# A minibinder against the AlkA N-terminal domain-containing protein of *Pseudomonas aeruginosa*

Target sequence: MSQPTSPLVLHLPYQSPWEWRQFHQHFALRLLAGVESLGDDHYARSFRANGRPAWFEVRPLAERQVLALSLSPSAHALAAELEARVRRMFDLDSDRAAI

Starting design, a 94-residue minibinder: MSFEERLEEIFRKYPRLKKIAEKFAKKDPEKFKRIVEEAKRGVEEAKGIFPAENVILMVLQMRLEEIAEEEEDKKEIESLGREAGYDPEYFLDV

A model of the two together, with the target as the first chain:
Amino acid sequence: MSQPTSPLVLHLPYQSPWEWRQFHQHFALRLLAGVESLGDDHYARSFRANGRPAWFEVRPLAERQVLALSLSPSAHALAAELEARVRRMFDLDSDRAAI
Amino acid sequence: MSFEERLEEIFRKYPRLKKIAEKFAKKDPEKFKRIVEEAKRGVEEAKGIFPAENVILMVLQMRLEEIAEEEEDKKEIESLGREAGYDPEYFLDV
Repeated sequence: MSQPTSPLVLHLPYQSPWEWRQFHQHFALRLLAGVESLGDDHYARSFRANGRPAWFEVRPLAERQVLALSLSPSAHALAAELEARVRRMFDLDSDRAAI
Repeated sequence: MSFEERLEEIFRKYPRLKKIAEKFAKKDPEKFKRIVEEAKRGVEEAKGIFPAENVILMVLQMRLEEIAEEEEDKKEIESLGREAGYDPEYFLDV
């Protein structure tokens, strides 16, 4: 039986060149206070998940070259959809080395 | 600051929200208790990610909006949402 719920954490690799600052600057220009939170090393967004409050947080872990995606327990069932959204938001699927 | 102290601070800042919440708490005390526990859990889940005030407001706004019977209360909850950044136009629906 699972423990009381805790955040689900996914680690999403990124490939150089990839710079957190570019995304940080993008979000800082149009941050929706109240539903988004932006710090030097994280971005978070609240939302509604099937009528429940939810959020996700992304945090770059440069030493491991991954983006850590943390999902509130209310969002665990949406992990695939949120991962896909985060991959688009942070350009994780671009093969920049091939181009 | 404790969750209860944080909630009291929010009600001082948003007295019209307080009135709506008290009205519902009298009407259905057990459901109101569950809403408060949902907010408390949300604060713990978002620790280090969102300010506790943001989480509490989001939960209260969502649940009170669902149950509001009077148009004036609905308008006040919507206005609060816009002020606090929880305007439905900006919610991500997943």

Everything reported here, structures and outcomes alike, was computed rather than measured: the complexes were predicted, then scored at the interface between the two chains.

## E38F/E45P/R63N

The first variant placed phenylalanine at Glu38 and proline at Glu45, both in the binder's helix 3, and asparagine at Arg63 in helix 4. It ranked far worse than the starting design, which remained the best design so far. There, Glu45 had lain against the target's Pro73, the Arg63 side chain had hydrogen-bonded to the backbone of the target's Gly51, and Glu38 had only grazed Pro53. The new side chains could not be placed reliably. Proline tends to disrupt helices, which may have contributed, but the three mutations were not separated.

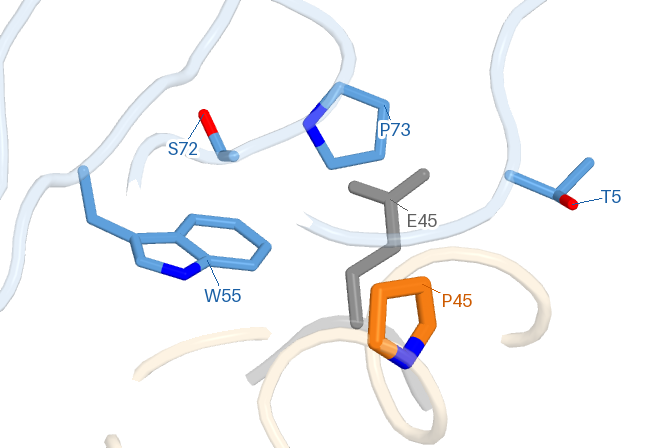
Close-up of E45P, with the old side chain in gray, the new one in orange and target residues Thr5, Trp55, Ser72 and Pro73 in blue. Dashes in these pictures mark polar contacts in a single prediction; the text counts only contacts that most of the models share.

## E38R/F91Y/L92G

This variant combined arginine at Glu38 with two mutations in the binder's C-terminal loop, tyrosine at Phe91 and glycine at Leu92. It ranked worse, and the starting design was kept. Phe91 had rested on the target's Val35, while Leu92 had covered Phe47 and Arg85 and shared a backbone-to-backbone hydrogen bond with Arg48. No dependable new contacts could be read. Glycine has no side chain to cover Phe47, a plausible part of the loss, though the mutations came together.

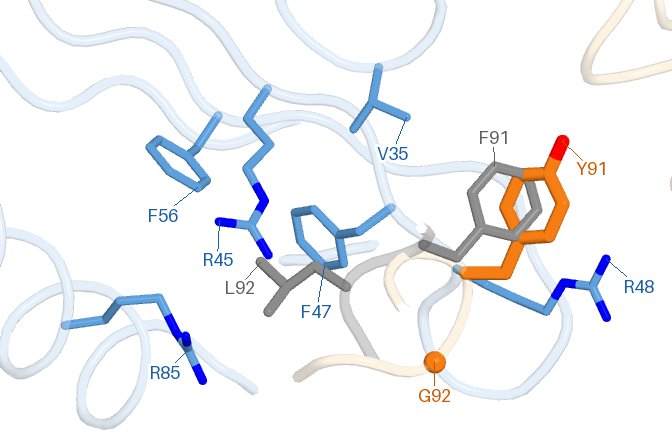
Close-up of F91Y and L92G, with target residues Val35, Arg45, Phe47, Arg48, Phe56 and Arg85.

## A84I

Here a single mutation enlarged Ala84, in the binder's helix 5, to isoleucine. The variant ranked about the same, and the starting design was retained. Alanine had only skimmed the target's Gly34, and isoleucine did no more. The added bulk apparently found no new surface to cover.

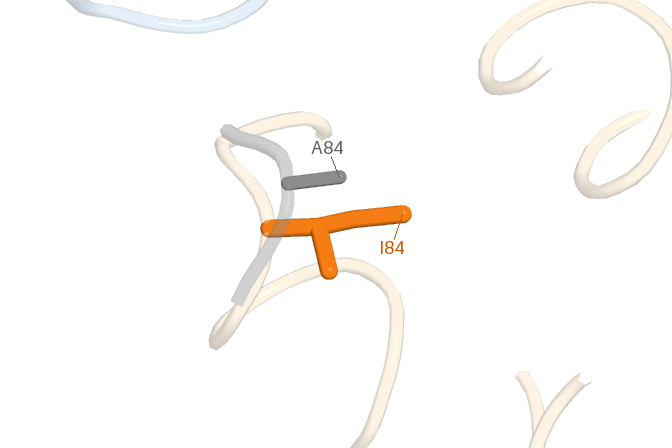
Close-up of A84I, where no target residue is close enough to be drawn.

## M62Q/E65W/G85F

Glutamine replaced Met62 and tryptophan replaced Glu65, both in helix 4, while phenylalanine replaced Gly85 in a loop. The modelled interaction became far weaker, so the best design so far did not change. Met62 had sat against the target's Arg48, Arg52 and Pro53; Glu65 had made slight contact with Arg48, and Gly85 had brushed Ala33, Gly34 and Val35. The replacements had no trustworthy positions. Polar glutamine may suit the proline surface less well than methionine, but the two large aromatic additions could equally be to blame.

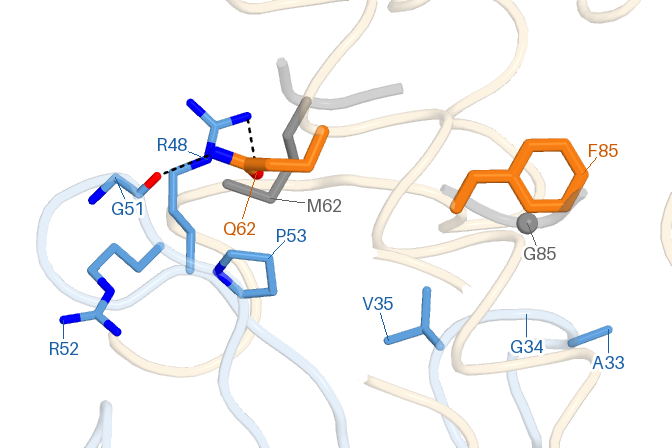
Close-up of M62Q and G85F, with target residues Ala33, Gly34, Val35, Arg48, Gly51, Arg52 and Pro53.

## N54V/R63Y/V94E

The next variant carried valine at Asn54 and tyrosine at Arg63, both in helix 4, and glutamate at Val94 near the C-terminus. It ranked worse than the starting design, which stayed in place. Val94 had pressed against the target's Phe47 and Leu78, Arg63 had held its bond to the Gly51 backbone, and Asn54 had touched Gly34 lightly. The new contacts were too uncertain to interpret. A charged glutamate is a poor match for two nonpolar neighbors, which may explain some of the drop.

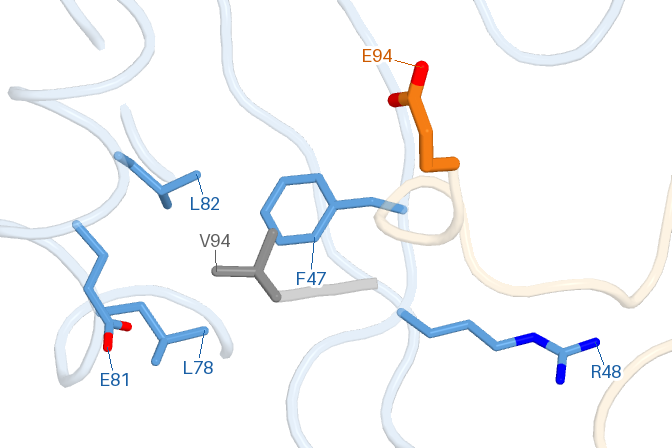
Close-up of V94E, laid onto the earlier design's pose, with target residues Phe47, Arg48, Leu78, Glu81 and Leu82.

## E38G

Glycine replaced Glu38 alone in this variant. It ranked worse, leaving the starting design as the best so far. The slight contact with the target's Pro53 disappeared, as did the hydrogen bond from Arg63 to the Gly51 backbone. Elsewhere, Leu92 gained contact with the target's Arg45 and Val94 with Glu81, without making up the difference. Removing the whole side chain probably cost the helix some support at this edge.

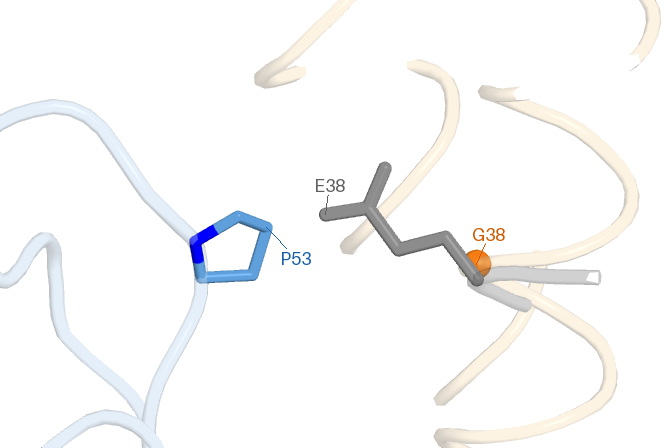
Close-up of E38G, with target residue Pro53.

## R41K/A46I/A84F

Three mutations were combined: lysine at Arg41 and isoleucine at Ala46 in helix 3, and phenylalanine at Ala84 in helix 5. The variant ranked worse, and the starting design was carried forward. Arg41 had made no lasting contact with the target; Ala46 had grazed Trp55, and Ala84 had grazed Gly34. Since the new placements were unreliable, the contacts do not show which mutation did the harm.

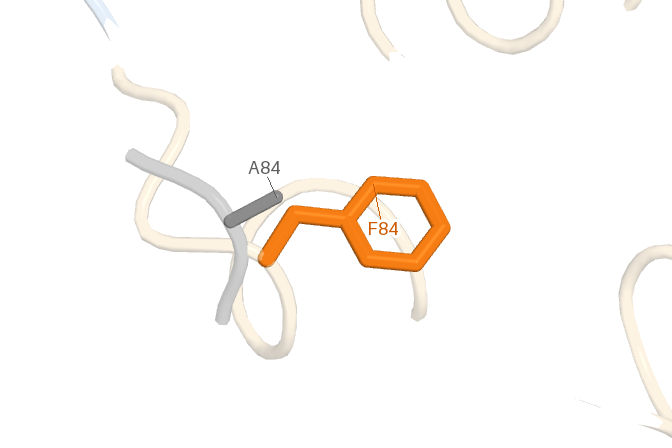
Close-up of A84F, laid onto the earlier design's pose, where no target residue is close enough to be drawn.

## E38R/V59E/L92V

Arginine at Glu38 returned, now with glutamate at Val59 in helix 4 and valine at Leu92. The modelled interaction became weaker, and the starting design kept its place. Val59 had lain on the target's Pro53, and Leu92 on Phe47 and Arg85. The replacements' contacts could not be trusted. Glutamate brings charge to a nonpolar proline contact, a possible cause, but the other two mutations may also have mattered.

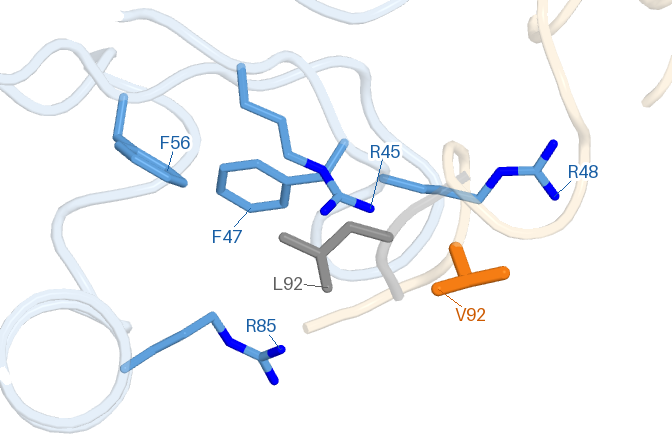
Close-up of L92V, with target residues Arg45, Phe47, Arg48, Phe56 and Arg85.

## R63W

This variant changed only Arg63, to tryptophan. It ranked worse, so the starting design was still the best so far. The hydrogen bond to the Gly51 backbone was lost; the new ring lay against the target's Arg52 instead, and the binder's Glu38 gained a salt bridge with that same arginine. These gains did not translate into a better rank, and the contacts alone do not explain why.

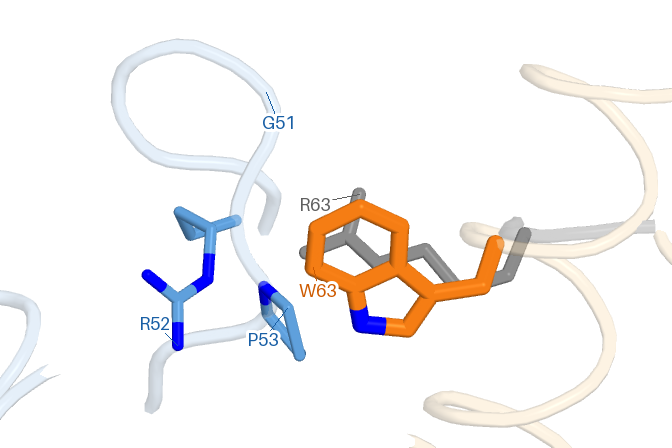
Close-up of R63W, with target residues Gly51, Arg52 and Pro53.

## E38P

Proline took the place of Glu38 as a single mutation. The variant ranked worse, and the starting design was kept. Glutamate's contact with the target's Pro53 had been slight, so its loss alone seems a small matter. Proline's tendency to disturb helices is the likelier reason, although the new pose was too uncertain to confirm it.

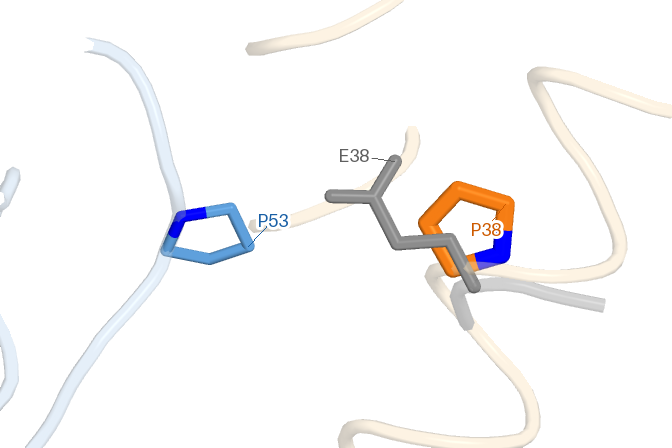
Close-up of E38P, laid onto the earlier design's pose, with target residue Pro53.

## E45A/M62E/E65K

Alanine replaced Glu45 in helix 3, while glutamate replaced Met62 and lysine replaced Glu65 in helix 4. The variant ranked far worse, and the starting design remained. Glu45 had contacted the target's Pro73, Met62 had covered Arg48, Arg52 and Pro53, and Glu65 had lightly touched Arg48. None of the new contacts was reliable. Lysine next to Arg48 sets like charges together, which may have hurt, but its share cannot be separated from the others.

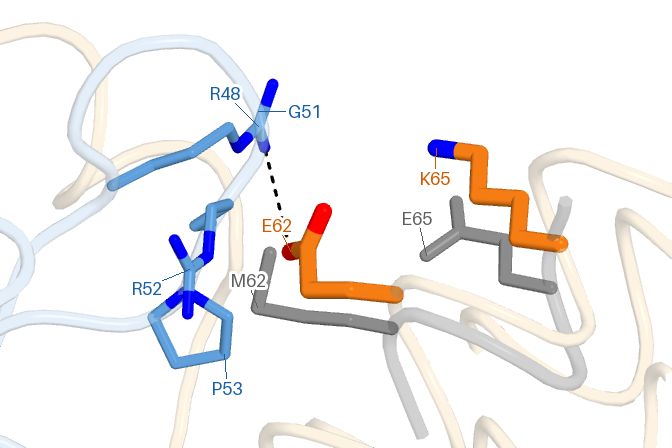
Close-up of M62E and E65K, with target residues Arg48, Gly51, Arg52 and Pro53.

## E45R/F50Q/L92V

Here arginine replaced Glu45, glutamine replaced Phe50 in the loop after helix 3, and valine again replaced Leu92. The predicted interaction was far weaker, and the starting design was retained. Phe50 had been a broad contact, reaching the target's Glu36, Ser37, Ala44, Arg45, Ser46 and Trp55. The model gave no clear account of what replaced it. Polar glutamine probably covered Trp55 less well, though the loss belongs to the trio.

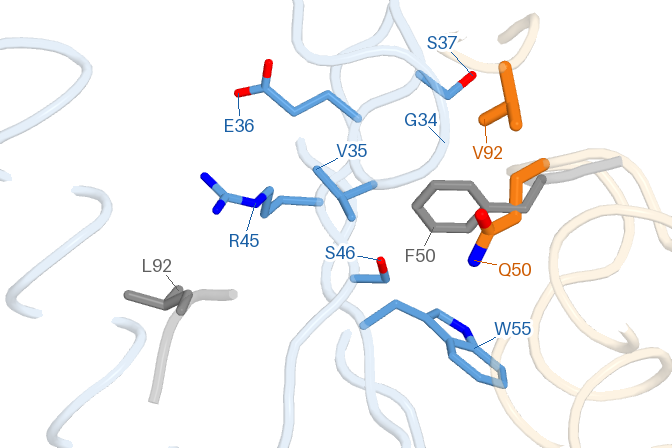
Close-up of F50Q and L92V, laid onto the earlier design's pose, with target residues Gly34, Val35, Glu36, Ser37, Arg45, Ser46 and Trp55.

## F50L/M62I/E78K

Leucine replaced Phe50, isoleucine replaced Met62, and lysine replaced Glu78 in helix 5. The variant ranked better and became the best design so far. Leu50 kept the target's Ala44, Ser46 and Trp55 but gave up Glu36, Ser37 and Arg45; Ile62 kept Arg48 and Pro53 but not Arg52. Position 78 had no lasting target contact before or after. The Asn54 side chain gained a hydrogen bond to the Gly34 backbone, while Phe91 lost Val35 and Leu92 lost its backbone bond with Arg48. Both interface replacements stayed nonpolar, which may have preserved the essential contacts, but the gain cannot be assigned to any one mutation.

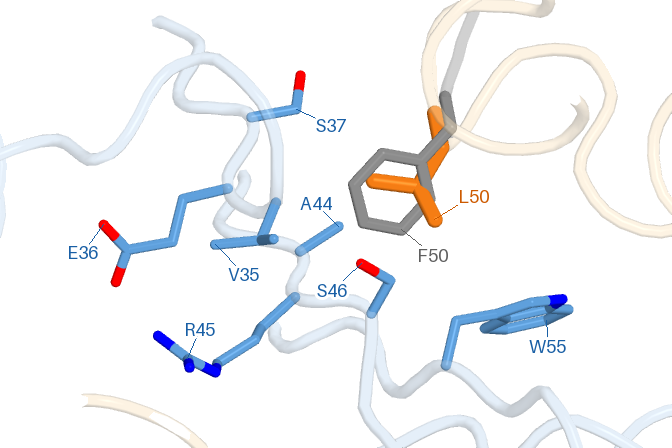
Close-up of F50L, with target residues Val35, Glu36, Ser37, Ala44, Arg45, Ser46 and Trp55.

## G42I

Isoleucine replaced Gly42, in helix 3 of the new best design. This variant ranked better again and was carried forward. Gly42 had made no lasting target contact; Ile42 lightly touched Pro53 and Trp55. Glu38 now rested on Pro53, and the binder's Asp93 formed a salt bridge with the target's Arg48. Arg63 lost its bond to the Gly51 backbone. The added nonpolar bulk beside Pro53 and Trp55 plausibly helped.

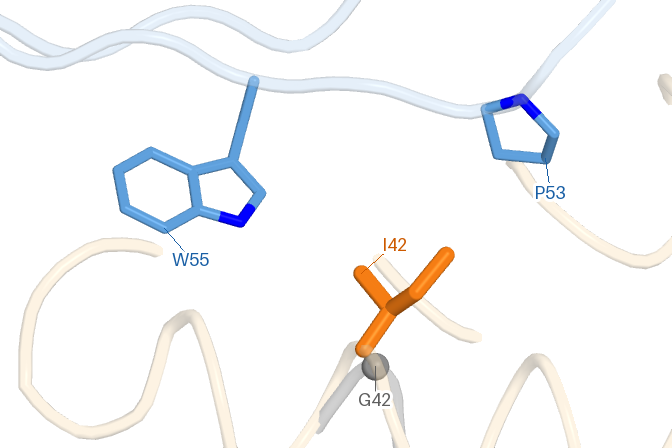
Close-up of G42I, with target residues Pro53 and Trp55.

## I49E/M58Y/R63V

Glutamate replaced Ile49 in the loop after helix 3, while tyrosine replaced Met58 and valine replaced Arg63 in helix 4. The variant ranked far worse, so the design with Ile42 stayed the best so far. Ile49 had covered the target's Trp55 and Glu57 and made a backbone hydrogen bond to Ser37. Met58 had rested on Ser46 and Pro53, and Arg63 had only light contacts. The new arrangement was unreliable. Glutamate near the target's Glu57 would place like charges together, one possible cause among three mutations.

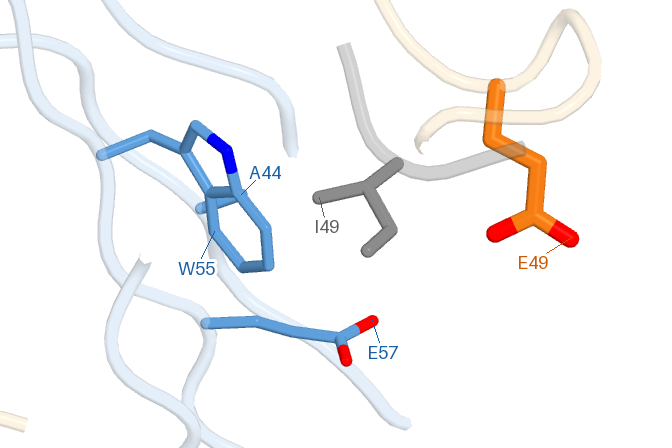
Close-up of I49E, laid onto the earlier design's pose, with target residues Ala44, Trp55 and Glu57.

## I49S

Serine replaced Ile49 on its own. The variant ranked worse, and the best design so far was unchanged. Ser49 still touched the target's Trp55 and Glu57 and gained a hydrogen bond to Glu57, but the backbone bond to Ser37 was gone. Arg63 gained contact with Pro53, and Val94 with Glu81. Serine is smaller and more polar than isoleucine, so it probably covered Trp55 less effectively.

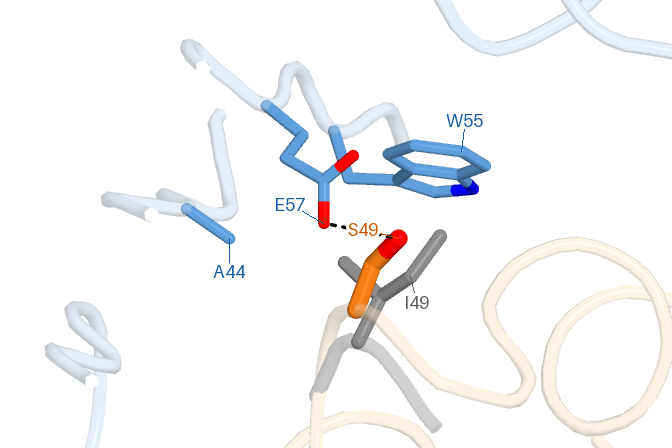
Close-up of I49S, with target residues Ala44, Trp55 and Glu57.

## D87G

Glycine replaced Asp87, in the loop leading to the C-terminus. The variant ranked about the same and was not carried forward. Neither residue made a lasting contact with the target, which fits the absence of any clear effect.

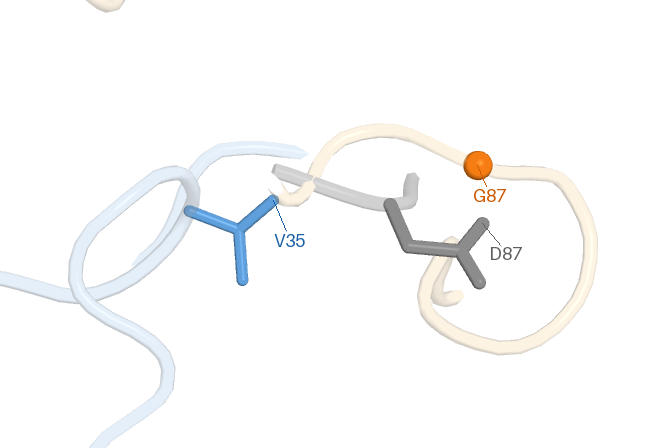
Close-up of D87G, with target residue Val35.

## I49P

Proline was the sole mutation here, again at Ile49. The variant ranked far worse, and the best design so far remained in place. Isoleucine had offered both a nonpolar side chain and a backbone hydrogen bond to the target's Ser37. Proline stiffens the backbone, which may have upset that arrangement, but its own contacts could not be placed with confidence.

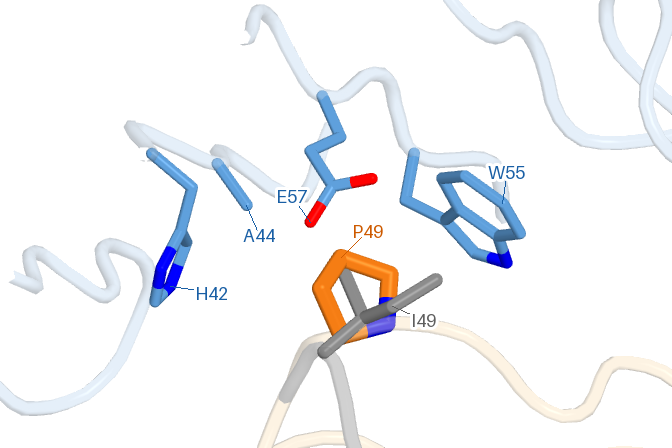
Close-up of I49P, with target residues His42, Ala44, Trp55 and Glu57.

## L50N/E89F/F91W

Asparagine replaced Leu50, and phenylalanine and tryptophan replaced Glu89 and Phe91 in the C-terminal loop. The modelled interaction became far weaker, so the variant was set aside. Asn50 hydrogen-bonded to the target's Ser46 and kept Trp55, but lost Ala44. Trp91 reached the target's Arg45, Arg85 and Met89, while Phe89 made no lasting contact. Elsewhere, Glu45 lost Trp55, Asn54 lost its bond to the Ala33 backbone, and Tyr90 lost Leu32. Polar asparagine may suit this nonpolar site poorly, but the three effects were not separated.

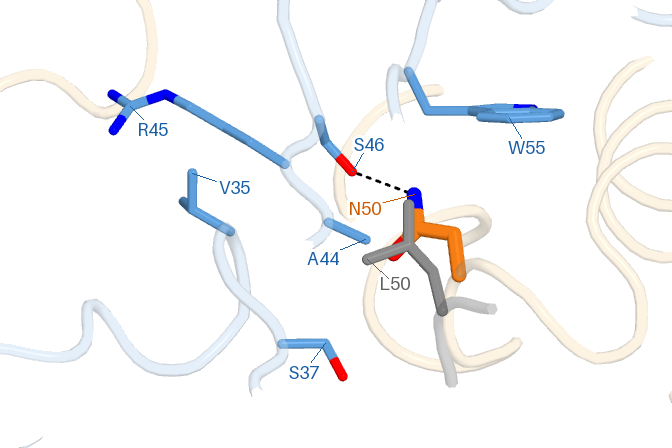
Close-up of L50N, with target residues Val35, Ser37, Ala44, Arg45, Ser46 and Trp55.

## The final design

The best design overall was the one carrying F50L/M62I/E78K and G42I. It ranked far better than the starting design, and its interface was predicted with confidence.

Final sequence: MSFEERLEEIFRKYPRLKKIAEKFAKKDPEKFKRIVEEAKRIVEEAKGILPAENVILMVLQIRLEEIAEEEEDKKEIKSLGREAGYDPEYFLDV

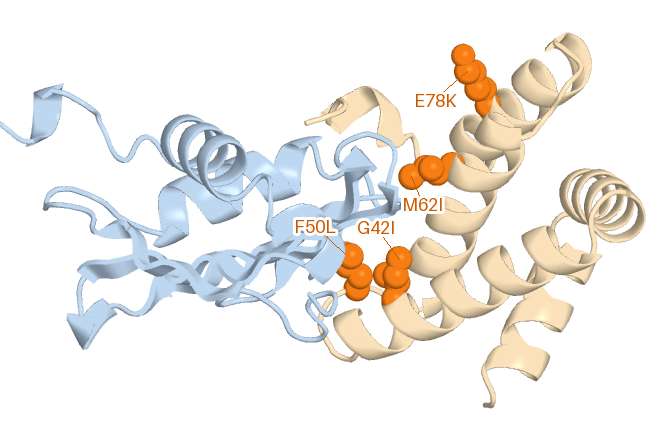
The whole final complex, with the target in pale blue, the binder in pale orange and the side chains that differ from the start as orange spheres.

## What this target wants from a binder

The predictions favor a nonpolar core around the target's Trp55 and Pro53. Isoleucine at 49 has the clearest support: serine and proline each ranked worse alone. Isoleucine at 42 also helped alone. Leucine at 50 and isoleucine at 62 arrived in a successful trio, whereas polar replacements at both positions appeared only in combinations that ranked far worse. Valine at 59 and 94 fits the same pattern, with less certainty, since glutamate was tried there only alongside other mutations.

Around this core, the predictions favor keeping a few polar residues. Glu38 is best left alone, as glycine and proline each ranked worse. Glu45 contacted Trp55 and Pro73, and every combination that replaced it ranked far worse. Asn54 bonded to the Ala33 backbone, and Asp93 paired with Arg48, though Asp93 itself was never varied.

Some positions remain open. Tryptophan at 63 ranked worse, yet the best design had lost the Arg63 bond to Gly51, so that bond does not seem essential. Changes at 91 and 92 appeared only in losing combinations. Isoleucine at 84 and glycine at 87 made little difference. The main things to avoid are proline within helix 3 or at position 49, and polar or charged side chains facing Trp55 and Pro53 where nonpolar ones already fit.